Side-chain substitutions in a minibinder against a Gracilibacillus DUF6438 protein

The target was a DUF6438 domain-containing protein from Gracilibacillus: MFEKIILSRSICYGDCPEFEVIVKKDGTAKWFGGMFVHRAGEVEFQLDNRKLQQLGELLQSFDFRHFTYPAATIFATDLPYCTIKVSYQDGVEKEVEHYLGGDFAEEGSEDNQSFQELEQFEKRIEKVIGLQKFIGASTYNEATE

The starting design was a 74-residue helical minibinder: SLTPKMQKFLEEMQREADEILNSNLDDWEKLRRGYKVFKEFYEEIHKVFPKEEGKAMIALLQEIIKRFMKLLMQ

Here is the predicted structure of the unmutated complex.
């Protein structure tokens, strides 16, 4: 079970939503929106126990604690990072810094599938936390998706 | 490597960030004031640098932003 989850997305050369969210095991959460998000600035909010259980289940089913970052073979520039850091109750800390411009491997490879699963995991975490209302459904979201 | 123009710009970004981080403002106010400055730097980078230099400057700005985001950590 997690003690704390931190998820962030960085700026990029374009109009990338940039923000950080921190969720603690007691459900307290802090959002800070930077650039290209609907909700700029700080928001403090609470997740209920159902949402916290869902986050724990996502971490377990993805096996985030033991996730091995895949090898990339194609690199693009001007794309952002998505970083997830989890502090576990036993004192282990795991951080995955995902550069979206360096997450391509050979098509059909296990590494390429691992990058796709990582991206889906990141978006599921955002959905459970309820970040869509802060990030927004802007034209940027359509252009990047 | 950075050109002299890029190095001068980076030094200005670092100087302004250091002023805010070393101030007596509380953490939320540091973040709020920092982001006003970061947005100005973001816009100026796109205006002043050609694309490839601009990408490098955005990456350096992201490193400065990371210093501020640590203020949210307990």
């Amino acid at each position: 079970m997690f003690e704390k989850i931190i998820l962030s997305r960085s700026i990029c050369y374009g109009d990338c939503p940039e923000f950080e969210v921190i969720v603690k095991k007691d459900g307290t959460a802090k959002w800070f929106g930077g650039m290209f998000v609907h909700r700029a600035g700080e928001v403090e909010f609470q997740l209920d126990n159902r949402k916290l259980q869902q986050l724990g289940e996502l971490l377990q089913s993805f096996d985030f604690r033991h996730f091995t970052y895949p090898a990339a073979t194609i690199f693009a520039t001007d794309l952002p990072y998505c970083t997830i850091k989890v502090s576990y109750q036993d004192g282990v800390e795991k951080e995955v810094e995902h550069y979206l411009g360096g997450d391509f491997a050979e098509e059909g490879s296990e590494d390429n599938q691992s990058f796709q699963e990582l991206e889906q995991f990141e978006k599921r975490i955002e959905k459970v936390i309820g970040l869509q209302k802060f990030i927004g459904a802007s034209t940027y979201n359509e252009a990047t998706e | 490597s950075l050109t002299p123009k890029m190095q001068k710009f980076l030094e200005e970004m670092q100087r302004e960030a250091d002023e805010i981080l070393n101030s007596n403002l509380d953490d939320w106010e540091k973040l709020r004031r920092g982001y006003k400055v970061f947005k100005e730097f973001y816009e100026e980078i796109h205006k002043v640098f050609p694309k490839e230099e601009g990408k490098a400057m955005i990456a350096l700005l992201q490193e400065i932003i990371k210093r501020f985001m640590k203020l949210l950590m307990q």

The site on the target combined a sheet face, where Phe32 lay among the acidic Glu18, Glu20 and Glu42, with neighboring loops carrying Ile11, Tyr13, Gly14 and Asp78. The binder covered it with helices 2 and 3. All structures and binding effects described here, however plausible, were computed rather than measured. Each mutant was made from, and compared with, the best design so far, called the template.

The first substitution, H46Y in helix 2, decreased predicted affinity. Histidine had rested against the target's Tyr13 and hydrogen-bonded to its backbone. Tyrosine kept the packing but bonded to the Gly14 backbone instead, and the binder's Tyr42 also lost its bond to Tyr13. The longer side chain may have shifted the helix against this loop.

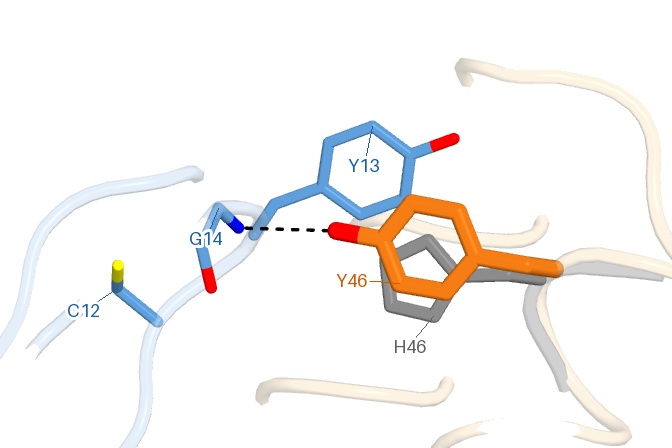
H46Y, with the old side chain in gray, the new one in orange and the target's Cys12, Tyr13 and Gly14 in blue. Each close-up shows one of several predicted models, with close polar atoms joined by dashes; the text follows the consensus of the predictions, so the two can differ.

Y42A, a turn earlier in the same helix, was expected to reduce affinity sharply. The tyrosine had lain against the target's Met35 and Phe36 while hydrogen-bonding to the backbone of Tyr13 and Gly14. Alanine offers neither the reach nor the hydroxyl, and the mutant could not be placed reliably on the target.

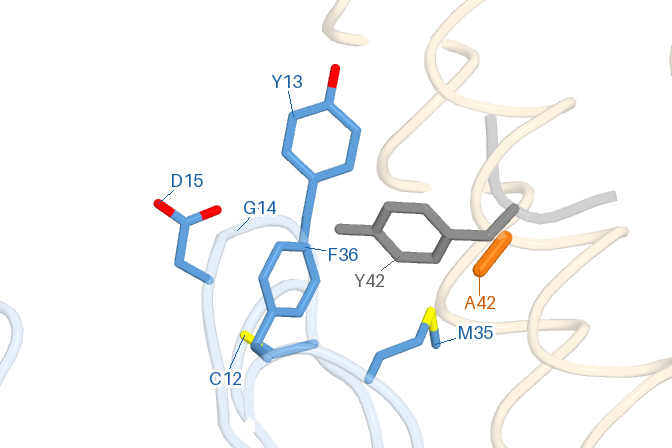
Y42A beside the target's Tyr13, Gly14, Met35 and Phe36.

With L72K, near the end of helix 3, predicted affinity stayed about the same, and the template was kept. Lysine still touched the target's Phe32, but traded leucine's packing against Glu20 for a salt bridge to Glu42. The binder's Met73 also left the target's Ile6, so gains and losses may have canceled.

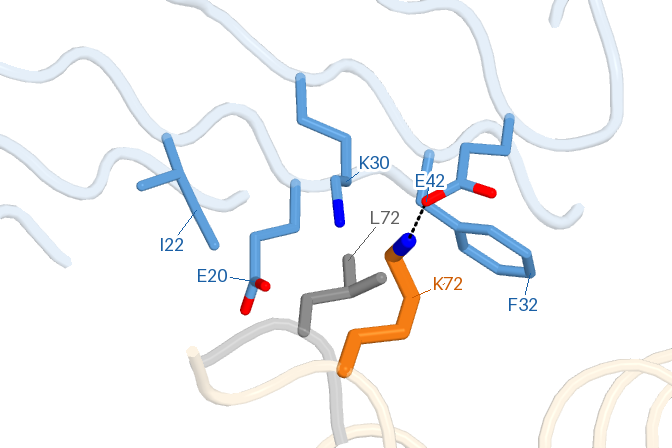
L72K with the target's Glu20, Ile22, Lys30, Phe32 and Glu42.

L61V, in the middle of helix 3, brought a large decrease in predicted affinity. Both side chains touched the target's Ile11, but in the mutant the binder's Tyr42 and His46 lost their hydrogen bonds to the target's Tyr13 backbone. Valine is shorter and less suited to a helix, and it may have changed how the binder sat on the loop.

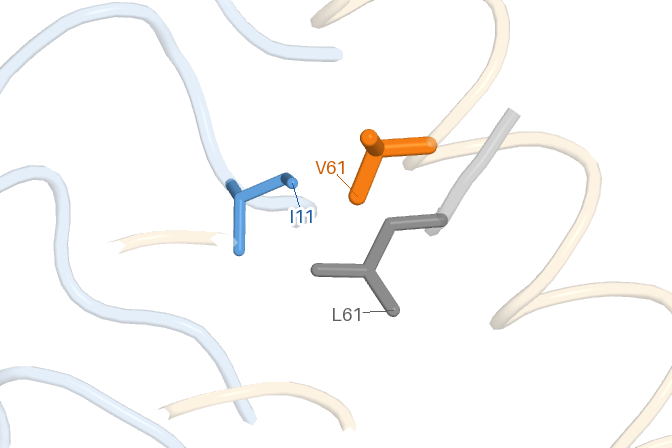
L61V next to the target's Ile11.

Predicted affinity fell steeply with I58W, also in helix 3. Isoleucine had fitted against the target's Ile11, Cys12 and Tyr13, whereas tryptophan gave no dependable model of the complex. Its bulky rings probably had no room there.

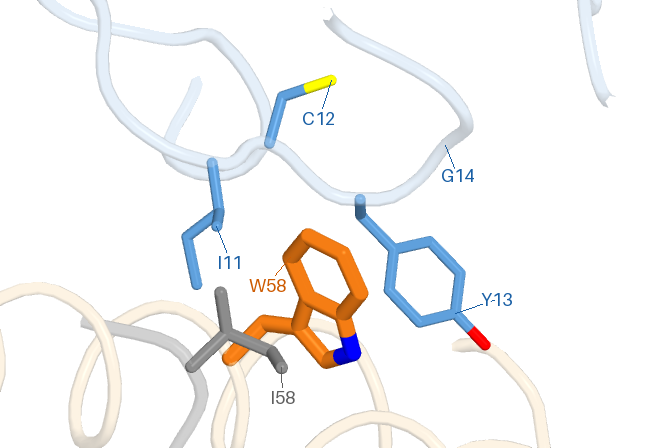
I58W along the target's Ile11, Cys12, Tyr13 and Gly14.

Y35L, in helix 2, was expected to enhance affinity, and this mutant became the template. Leucine gave up tyrosine's hydrogen bond and packing with the target's Glu18 but stayed against Phe32 and Gly34. Meanwhile the binder's Leu72 reached the target's Ile22. Removing the rigid ring may have let the helices settle better on the sheet.

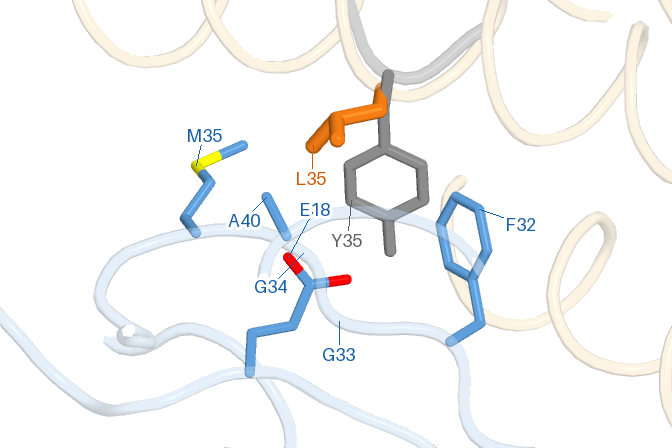
Y35L with the target's Glu18, Phe32, Gly33 and Gly34.

L31V, a turn earlier, lowered predicted affinity. Valine touched the target's Phe32 as leucine had, but the new contact between the binder's Leu72 and the target's Ile22 disappeared. The shorter side chain perhaps supported the surrounding packing less well.

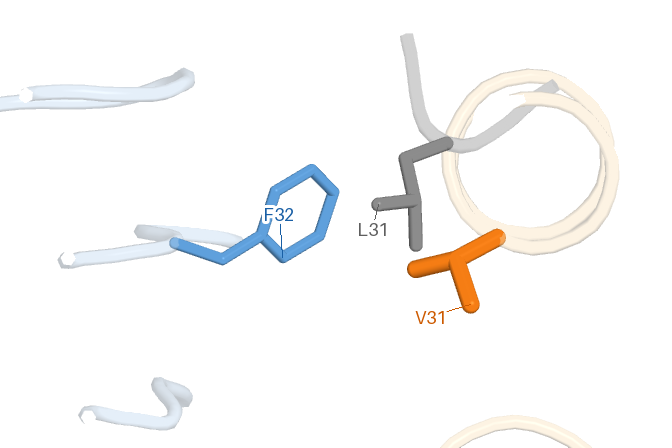
L31V next to the target's Phe32.

The Y42S mutant showed a large drop in predicted affinity and had no reliable bound arrangement. Serine has a hydroxyl, but presumably holds it too near the helix to reach the target's Tyr13 and Gly14 backbone. It also has no ring to lay against Met35 and Phe36.

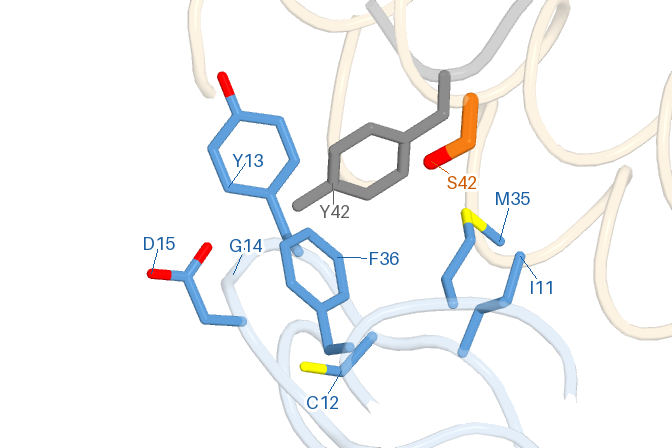
Y42S among target residues including Tyr13, Gly14, Met35 and Phe36.

G54Y, early in helix 3, was expected to reduce affinity greatly. Glycine had only grazed the target's Tyr13, and with tyrosine the binder's placement became uncertain. A lightly contacting glycine need not mark spare room, since its lack of a side chain may be what allows a close approach.

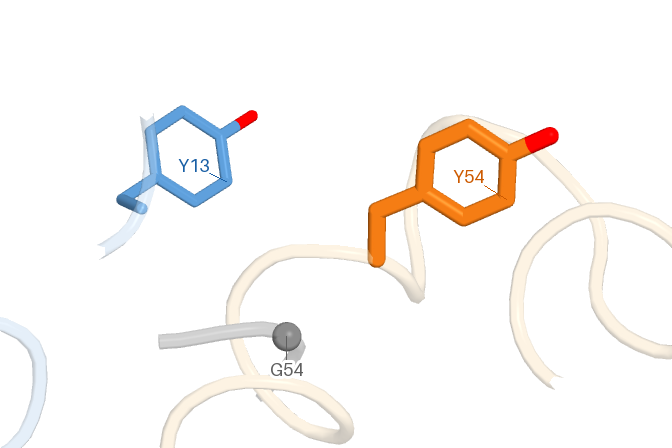
G54Y next to the target's Tyr13.

Y42L cut predicted affinity sharply and yielded no convincing complex. Leucine could in principle supply hydrophobic packing against the target's Met35 and Phe36, but its side chain cannot hydrogen-bond to the loop. Together with the alanine and serine mutants, this suggested that the position depended on tyrosine's combination of length, ring and hydroxyl.

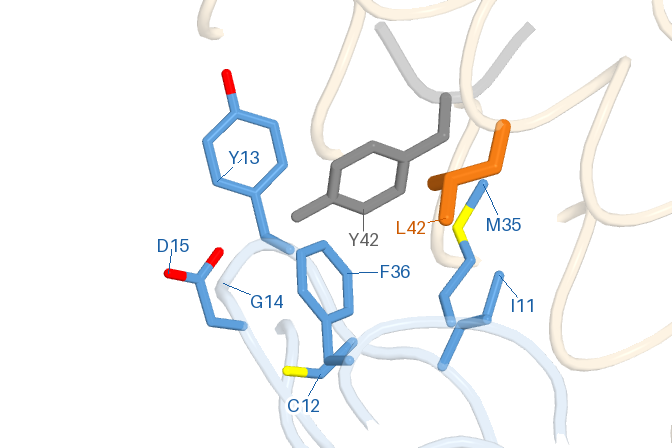
Y42L with the target's loop from Ile11 to Asp15, plus Met35 and Phe36.

Predicted affinity decreased with L31K. Lysine kept leucine's contact with the target's Phe32 and added a salt bridge to Glu20. However, the binder's Met69 and Leu72 came away from that glutamate, and its Trp28 from the phenylalanine. The charge pair apparently did not repay the lost packing.

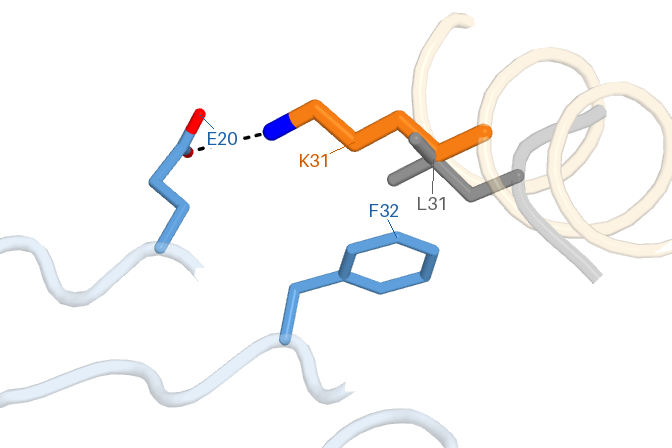
L31K with the target's Glu20 and Phe32.

L35K increased predicted affinity and was carried into the template in place of the earlier leucine. Lysine lay along the target's Phe32 and Gly34, as leucine had, and also Gly33, while its amino group formed salt bridges with Glu18 and Glu20. A hydrocarbon stem with a positive tip seemed well matched to this surface and its acidic edge, even though the binder's Met69 and Leu72 lost some packing.

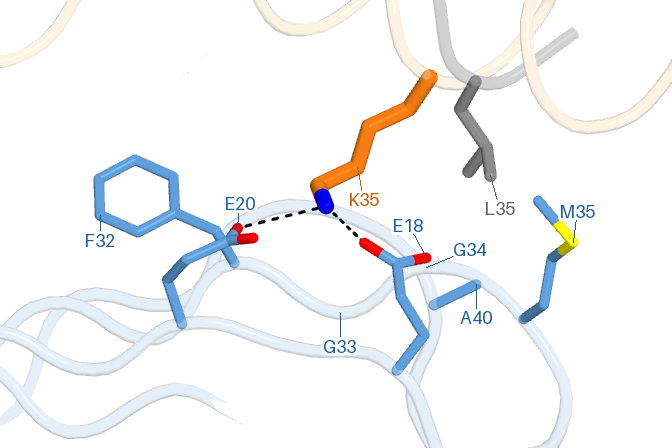
L35K with the target's Glu18, Glu20, Phe32, Gly33 and Gly34.

Q62M, in helix 3, left predicted affinity essentially unchanged and was not adopted. Methionine preserved packing against the target's Ile11 and Tyr81 but lost glutamine's hydrogen bonds to the Ile11 and Leu79 backbone. Those bonds may have added little, or a more hydrophobic side chain may have compensated.

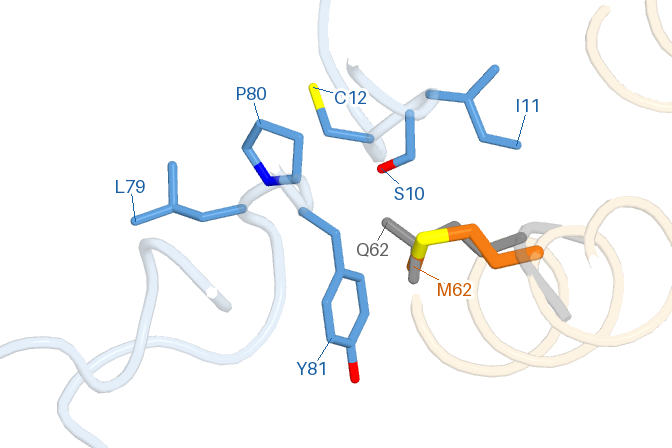
Q62M among target residues including Ile11, Leu79 and Tyr81.

I58W, repeated on the template containing Lys35, again caused a large decrease in predicted affinity. Isoleucine's fit against the target's Ile11, Cys12 and Tyr13 gave way to a complex that could not be modeled with confidence. The new salt bridges on the sheet apparently could not offset crowding at the loop.

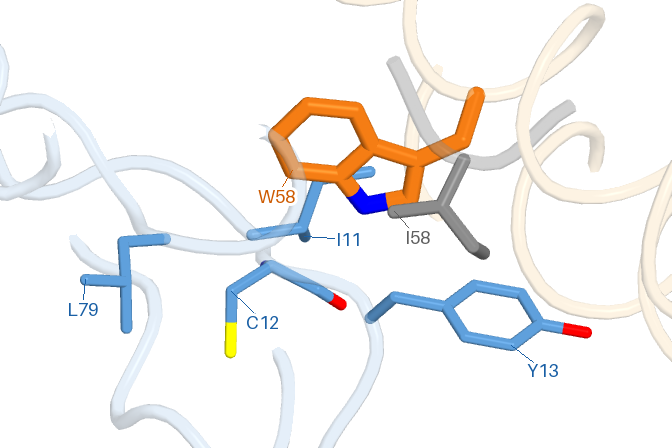
I58W with the target's Ile11, Cys12, Tyr13 and Leu79.

K70V, late in helix 3, was expected to enhance affinity and joined the template. Lysine had only brushed the target's Glu95 and Glu97, and valine made no lasting contact with the target. Over on helix 2, the binder's Trp28 gained packing against the target's Ile22, and the binder's Arg32 against the target's Phe32, while other contacts were lost. The effect was probably indirect, and the contacts did not clearly explain it.

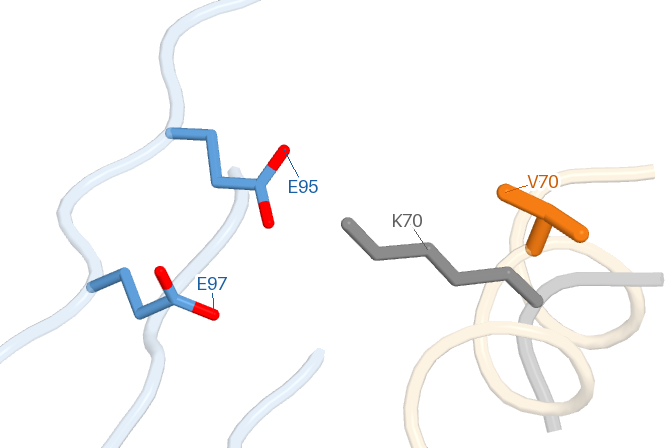
K70V with the target's Glu95 and Glu97.

M73L, at the end of helix 3, made no appreciable difference to predicted affinity, so methionine stayed. Leucine kept the contact with the target's Lys85 and lost that with Ile6, while its backbone formed a hydrogen bond to the target's Lys4. This edge of the interface seemed to accept either hydrophobic side chain.

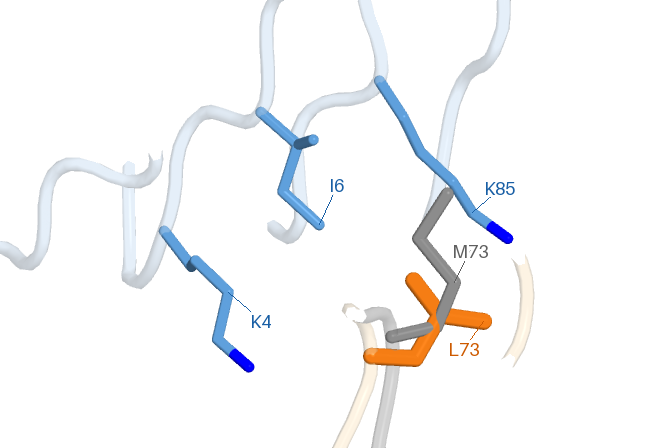
M73L with the target's Lys4, Ile6 and Lys85.

For L31H, predicted affinity decreased greatly. Leucine by now made only marginal contact with the target's Phe32, whereas histidine pressed against Phe32, Gly41 and Glu42 and hydrogen-bonded to Glu42. But the binder's Trp28 lost its hold on the target's Ile22 and Phe32. As with valine and lysine here, the cost may have come from disturbed packing elsewhere.

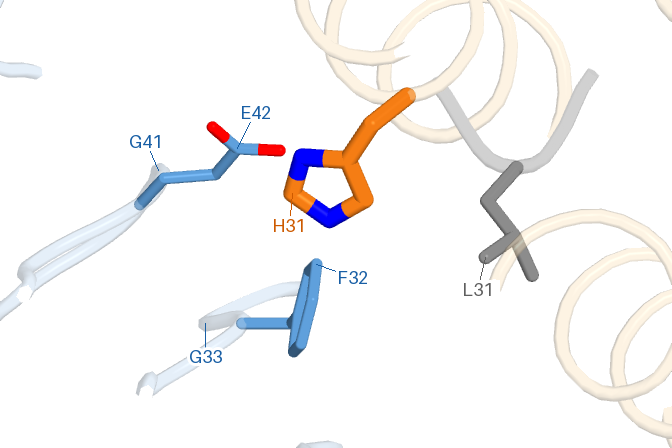
L31H with the target's Phe32, Gly33, Gly41 and Glu42.

R32N, at the next position in helix 2, was expected to reduce affinity severely. Arginine had lain against the target's Phe32 and formed a salt bridge with Glu42, despite the nearby positive charge of the target's Lys30. The short, neutral asparagine kept no consistent contact, and the binder's Trp28 parted from the target's Ile22, Lys30 and Phe32. Arginine probably helped hold this end of the helix on the sheet.

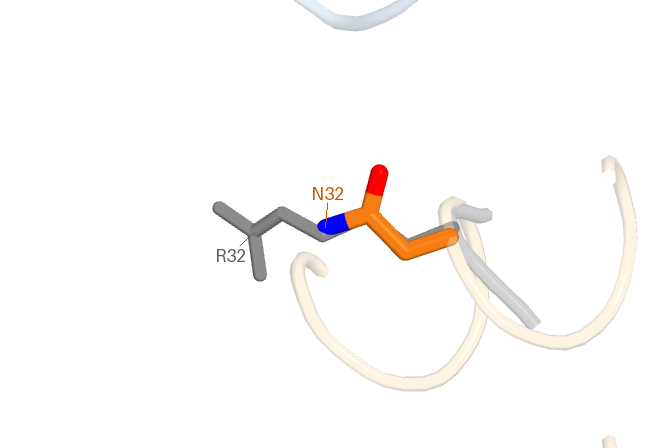
R32N, with the old binder laid onto the new pose and no target residue near enough to draw.

The best design carried Y35K/K70V and had far higher predicted affinity than the start, with a confidently modeled interface: SLTPKMQKFLEEMQREADEILNSNLDDWEKLRRGKKVFKEFYEEIHKVFPKEEGKAMIALLQEIIKRFMVLLMQ

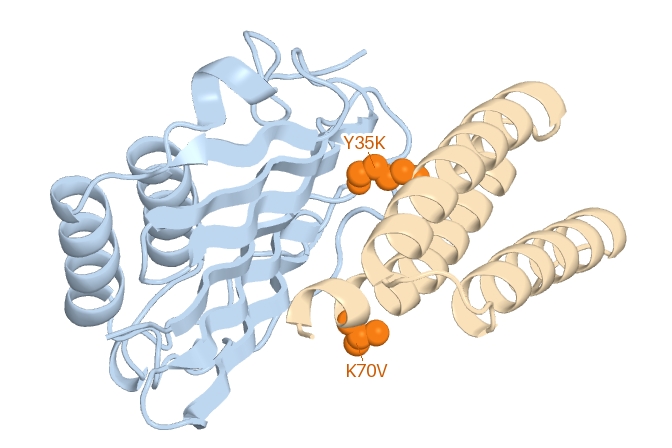
The final complex, with the target in pale blue, the binder in pale orange and the side chains that differ from the start as orange spheres.

At the target's loop from Ile11 to Gly14, the predictions favored a close fit and hydrogen bonds to the backbone. On the binder, that meant tyrosine at 42, histidine at 46, glycine at 54, isoleucine at 58 and leucine at 61. On the sheet, they favored long, positive side chains that could lie across the target's Phe32 and reach its glutamates: lysine at 35 for Glu18 and Glu20, and arginine at 32 for Glu42, with the binder's Trp28 packed alongside. Valine was preferred to lysine at binder position 70, while 62, 72 and 73 each tolerated the one alternative tried.

The predictions disfavored large aromatics at binder positions 54 and 58, smaller side chains at 32, 42 and 61, and every tested replacement for leucine at 31, where even a new salt bridge or hydrogen bond came with lost packing and lower predicted affinity.